# A helical minibinder against an anti-sigma factor antagonist

The starting design was a helical minibinder of 93 residues, modelled against an anti-sigma factor antagonist.

Target sequence: MADNREAVGHGRLTVVRTETDDITVLGLDGEIDHQSVGGLTRALSPADTAAGRRVVVDLSQVTFMDSSGVNALIGAFHSTQTAQGWLRLVGARGAVLRTLQLVGLDTFVPFHPTLEDALAATDPDN

Starting design: SEREQAERLAELFRERIDEYLEVLEELEEEEEPDEEEVLAIASLIAEFLVYYYENRFGRAGSLRDAFRRAIRDREGQQRAIRSLKELLRRVRR

The binder's first two helices lay across the target's Ser67, Val70, Asn71 and Ile74 and the helix bearing Arg98, Leu102 and Val103. Its third helix reached the target's Glu31 and Phe64. All structures were computed, and every verdict on binding is a prediction drawn from a modelled interface rather than a measurement.

Each candidate carried a pair of binder mutations and was compared with the template, the best design up to that point.

## The second helix and its neighbours

The first candidate was L44H+R64G. The binder's Leu44 had packed on the target's Ser67, while its Arg64 had formed a salt bridge with Glu31 and rested on the target's Phe64, near the like-charged Arg12. The candidate ranked worse, and its position on the target was uncertain. Glycine cannot form the salt bridge, and histidine is more polar than leucine, so either could have contributed.

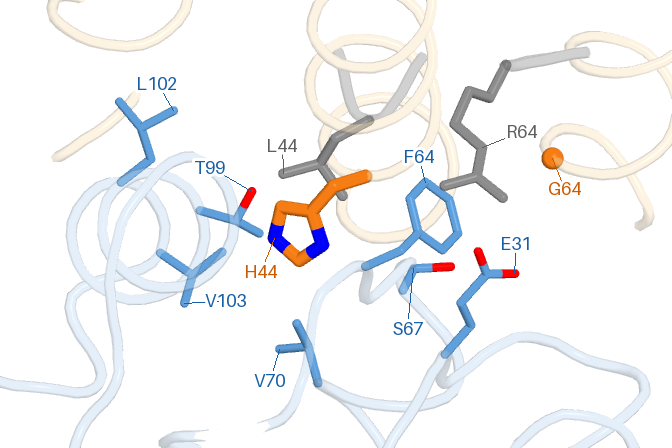
L44H+R64G near the target's Glu31, Phe64 and Ser67, with old side chains gray, new ones orange and target residues blue. Only one of the repeated predictions is pictured each time, with dashes for its possible hydrogen bonds; some don't hold up in repeat predictions, and the text doesn't count them.

In E36L+E47M, the binder lost Glu36, which grazed the target's Ala95, and Glu47, which hydrogen-bonded to Ser67. Predicted binding was reduced, and no reliable pose emerged. Methionine is a poor partner for a serine hydroxyl, which may explain part of the loss.

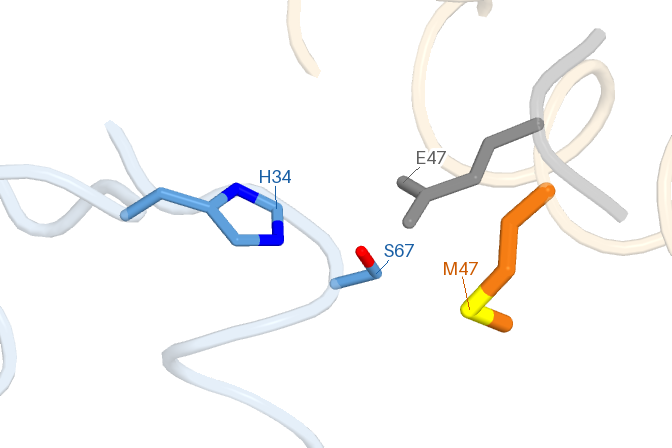
E47M beside the target's His34 and Ser67.

R8A+E37R changed the binder's Arg8, in faint contact with the target's His78 and Phe108, and Glu37, which packed on Ala95 and Arg98 and formed a salt bridge with the latter. It came out behind in the prediction, without a dependable placement. Reversing the charge opposite Arg98 plausibly turned attraction into repulsion.

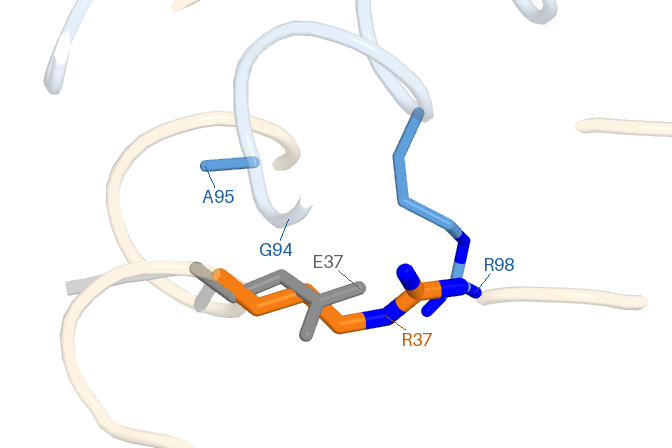
E37R, laid onto the template's pose, near the target's Ala95 and Arg98.

L44I+R64E revisited the binder's contacts with the target's Ser67, Glu31 and Phe64. This was a poorer predicted binder, and its docking was unresolved. In the template's arrangement, the new glutamate would face the negative Glu31, while isoleucine would branch closer to the backbone than leucine.

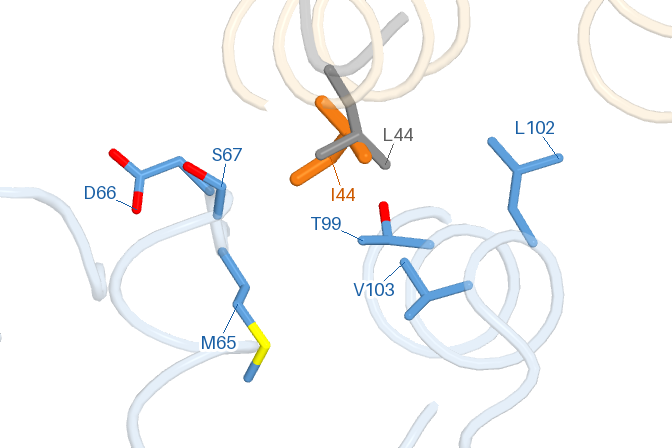
L44I among the target's Asp66, Ser67, Thr99 and Leu102.

A40S+E47R replaced the binder's alanine against the target's Phe64 and its glutamate bonded to Ser67. It scored below the template and could not be placed with confidence. Serine adds polarity beside an aromatic ring, and arginine cannot accept the hydrogen bonds that glutamate can; both were possible costs.

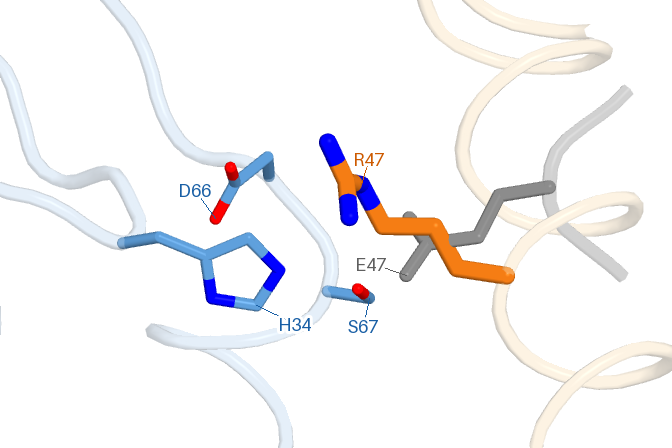
E47R near the target's His34, Asp66 and Ser67.

## The groove between the target's helices and its rims

V23W+E37D altered the binder's Val23, packed on the target's Arg98 and Leu102, and Glu37, the salt-bridge partner of Arg98. The candidate ranked worse, with its pose in doubt. Tryptophan may have been too bulky, and aspartate, though still negative, may have been too short.

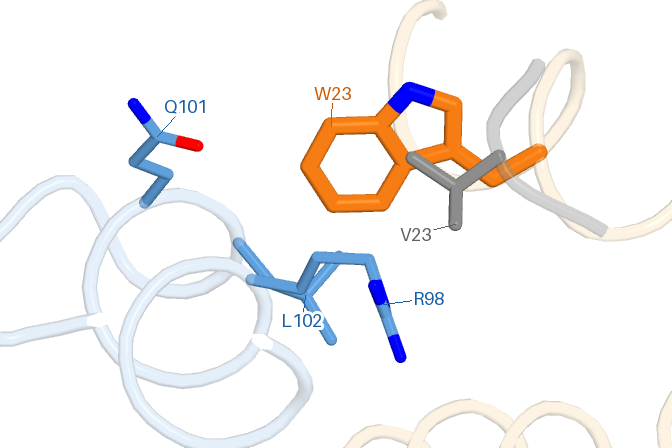
V23W beside the target's Arg98, Gln101 and Leu102.

Next came L9V+F48K. The binder's Leu9 had lain on the target's Val70 and Ile74, and its Phe48 on Val103. Predicted binding was reduced, and the model gave no trustworthy arrangement. A shorter side chain and a charged one probably covered these nonpolar residues less well.

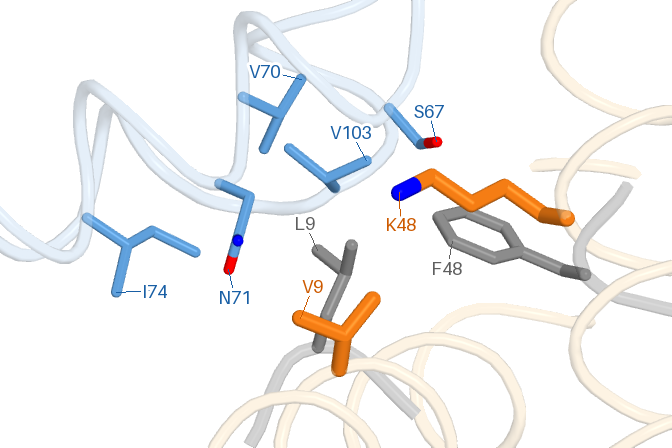
L9V+F48K, overlaid on the template's pose, with the target's Val70, Ile74 and Val103.

A6T+I45K changed the binder's Ala6, which just brushed the target's Asn71, and Ile45, which packed on Leu102. It was a poorer predicted binder with no clear docking position. Burying lysine against leucine would be costly, although the threonine's effect could not be separated.

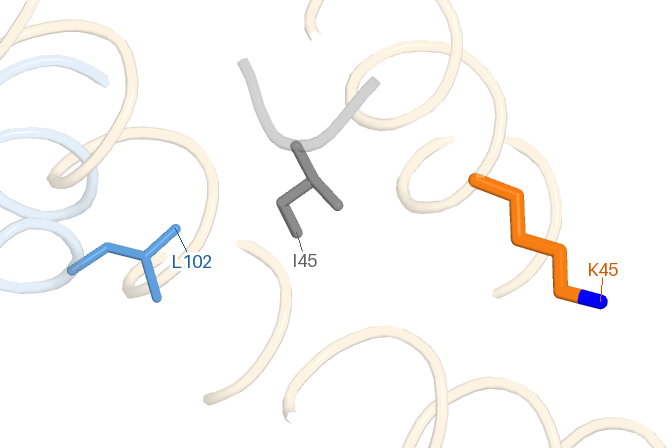
I45K, superimposed on the template's pose, next to the target's Leu102.

In L27P+E37Q, both original binder residues faced the target's Arg98, Leu27 marginally and Glu37 through its salt bridge. The candidate came out behind in the prediction, and its pose was unreliable. Proline could have disrupted the first helix, and glutamine lacks the charge for a salt bridge.

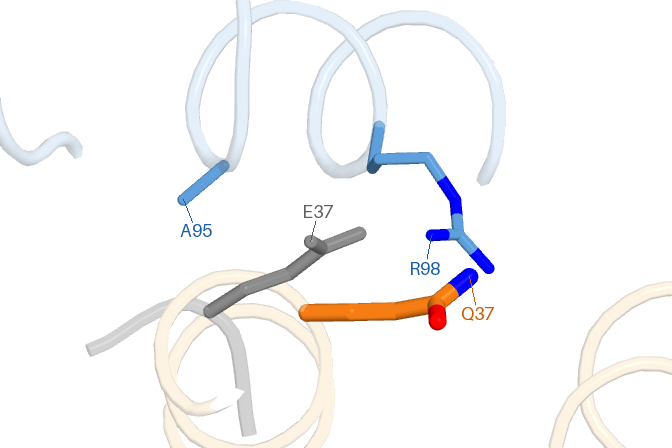
E37Q, laid onto the template's pose, near the target's Ala95 and Arg98.

L12Q+A40G replaced the binder's Leu12, lightly touching the target's Ile74 and Val103, and Ala40, resting on Phe64. It scored below the template, with no convincing placement. Both mutations reduced nonpolar surface, and glycine may also have loosened the second helix.

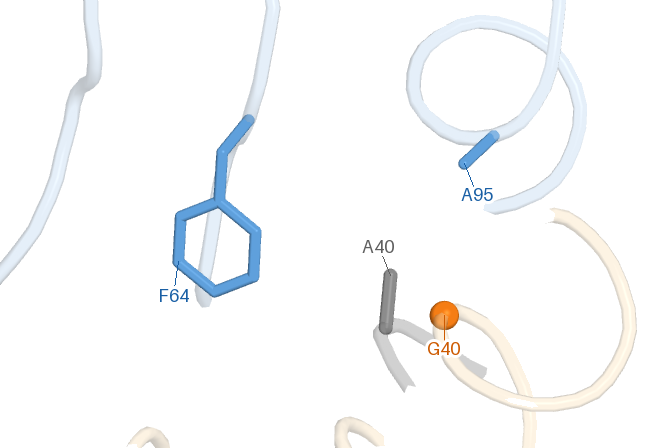
A40G beside the target's Phe64 and Ala95.

L44V+F48M swapped the binder residues that packed on the target's Ser67 and Val103. This candidate ranked worse, and its contacts could not be assigned reliably. Both replacements were hydrophobic, which suggested that size and shape also mattered for at least one position.

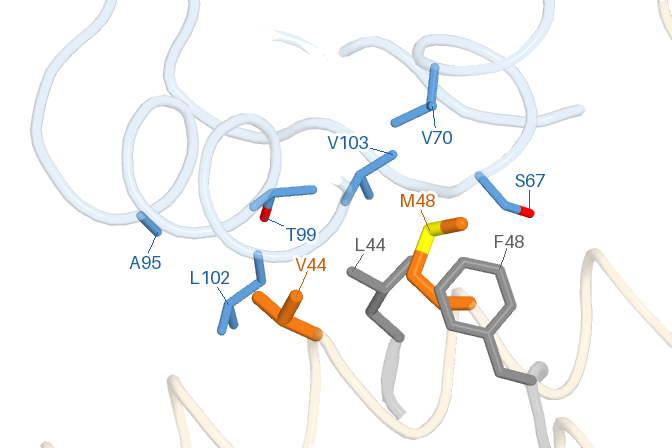
L44V+F48M among the target's Ser67, Val70, Thr99 and Val103.

L9E+I41T changed the binder's Leu9, against the target's Val70 and Ile74, and Ile41, against Arg98 and Leu102. Predicted binding was reduced, and the binder's orientation was uncertain. A carboxylate and a hydroxyl were likely poor substitutes on this largely hydrocarbon surface.

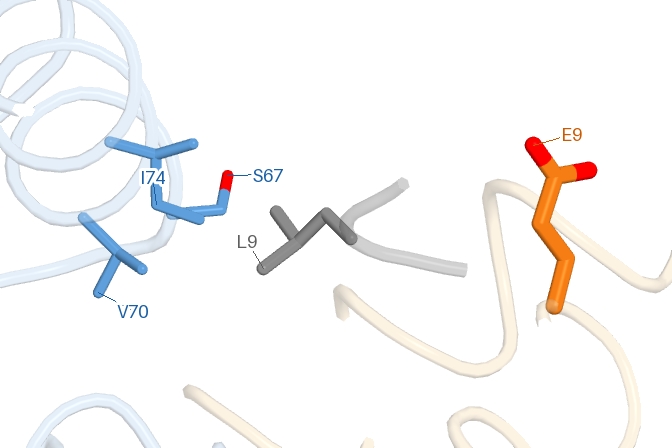
L9E, overlaid on the template's pose, near the target's Ser67, Val70 and Ile74.

## The face around the target's Arg98 and Leu102

Y20I+V23A altered binder residues that both packed on the target's Leu102, with Val23 also reaching Arg98. It was a poorer predicted binder and lacked a credible pose. The smaller side chains may have left Leu102 underpacked. Neither shrinking nor enlarging position 23 had helped, though each change came with another mutation.

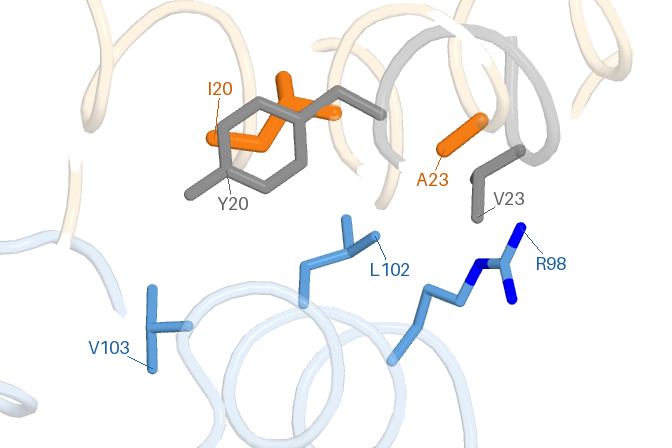
Y20I+V23A around the target's Arg98, Leu102 and Val103.

L27F+G58E replaced the binder's Leu27, which scarcely reached the target's Arg98, and Gly58, a loop residue skimming His34 and Ser67. The candidate ranked far better and became the template.

The new Phe27 packed on the target's Arg98, while Glu58 only brushed His34. The binder's Glu47 gained packing on Ser67 and a hydrogen bond to its backbone, though it also came close to the like-charged Asp66. An aromatic ring suits arginine's flat, charged end, and replacing glycine may have steadied the loop. Neither mutation was tested alone, so the credit could not be divided.

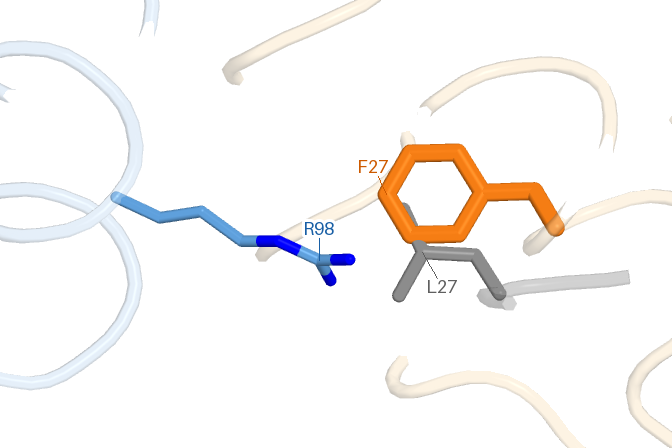
L27F beside the target's Arg98.

E26W+L44F was built on this template, where the binder's Glu26 formed a salt bridge with the target's Arg98 and Leu44 packed on Ser67 and Thr99. It came out behind in the prediction and was not kept.

Trp26 made no consistent contact with the target. Phe44 kept leucine's partners and added the target's Asp66, Val70 and Val103. Elsewhere, the binder's Leu9 gained Ser67 and its Tyr20 bonded to the Leu102 backbone, but its Phe27 lost Arg98, Phe48 lost Val103 and Leu12 lost Phe108. The missing salt bridge and the shifted packing may have outweighed the new contacts.

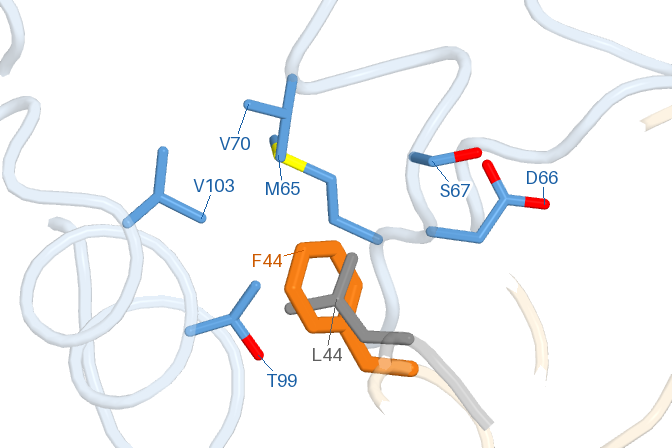
L44F among the target's Asp66, Ser67, Val70, Thr99 and Val103.

## The first helix opposite the target's His78 and Leu102

R8F+E19D changed binder residues with only slight contacts, Arg8 with the target's His78 and Glu19 with Leu102. Predicted binding was improved, and both mutations were carried forward.

Phe8 packed on the target's Ile74 and His78, while Asp19 remained marginal. The binder's Gln5 gained hydrogen bonds to the Asn71 side chain and backbone, and its Ser62 gained one to the His34 backbone, while its Glu37 stopped packing on Ala95. The ring plausibly extended the nonpolar contact area, though a contribution from Asp19 could not be excluded.

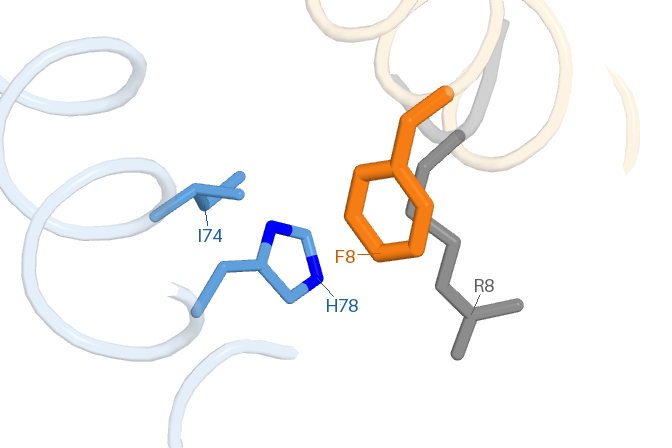
R8F beside the target's Ile74 and His78.

## The whole interface

The best design carried R8F+E19D+L27F+G58E. It ranked far better than the start, and its interface was predicted with confidence.

Final design: SEREQAEFLAELFRERIDDYLEVLEEFEEEEEPDEEEVLAIASLIAEFLVYYYENRFERAGSLRDAFRRAIRDREGQQRAIRSLKELLRRVRR

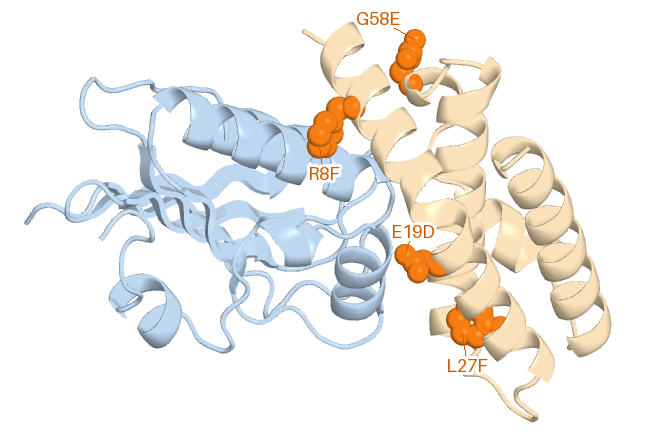
The final complex, with the target pale blue, the binder pale orange and side chains that differ from the start as orange spheres.

The predictions favored nonpolar cover over the target's Leu102 and Val103, supplied by the binder's Tyr20, Val23, Ile41 and Phe48. They also favored keeping leucine at binder position 44, against Asp66, Ser67 and Thr99, and alanine at 40, against the target's Phe64. Both improved candidates put phenylalanine where contact had been slight: position 27 against Arg98, and position 8 against Ile74 and His78.

Around this core, the favored design paired the binder's Glu26 and Glu37 with the target's Arg98, and its Arg64 with Glu31. Hydrogen bonds ran from the binder's Gln5 to Asn71, Arg16 to the backbone of Gln101 and Leu102, Glu47 to Ser67, and Ser62 to His34 and Asp66.

The predictions disfavored candidates that removed or reversed those salt bridges, put polar or charged groups at binder positions 9, 41, 45 or 48, resized positions 23 or 44, or introduced proline or glycine into a helix. Because mutations always came in pairs, these preferences remain inferences about the individual positions.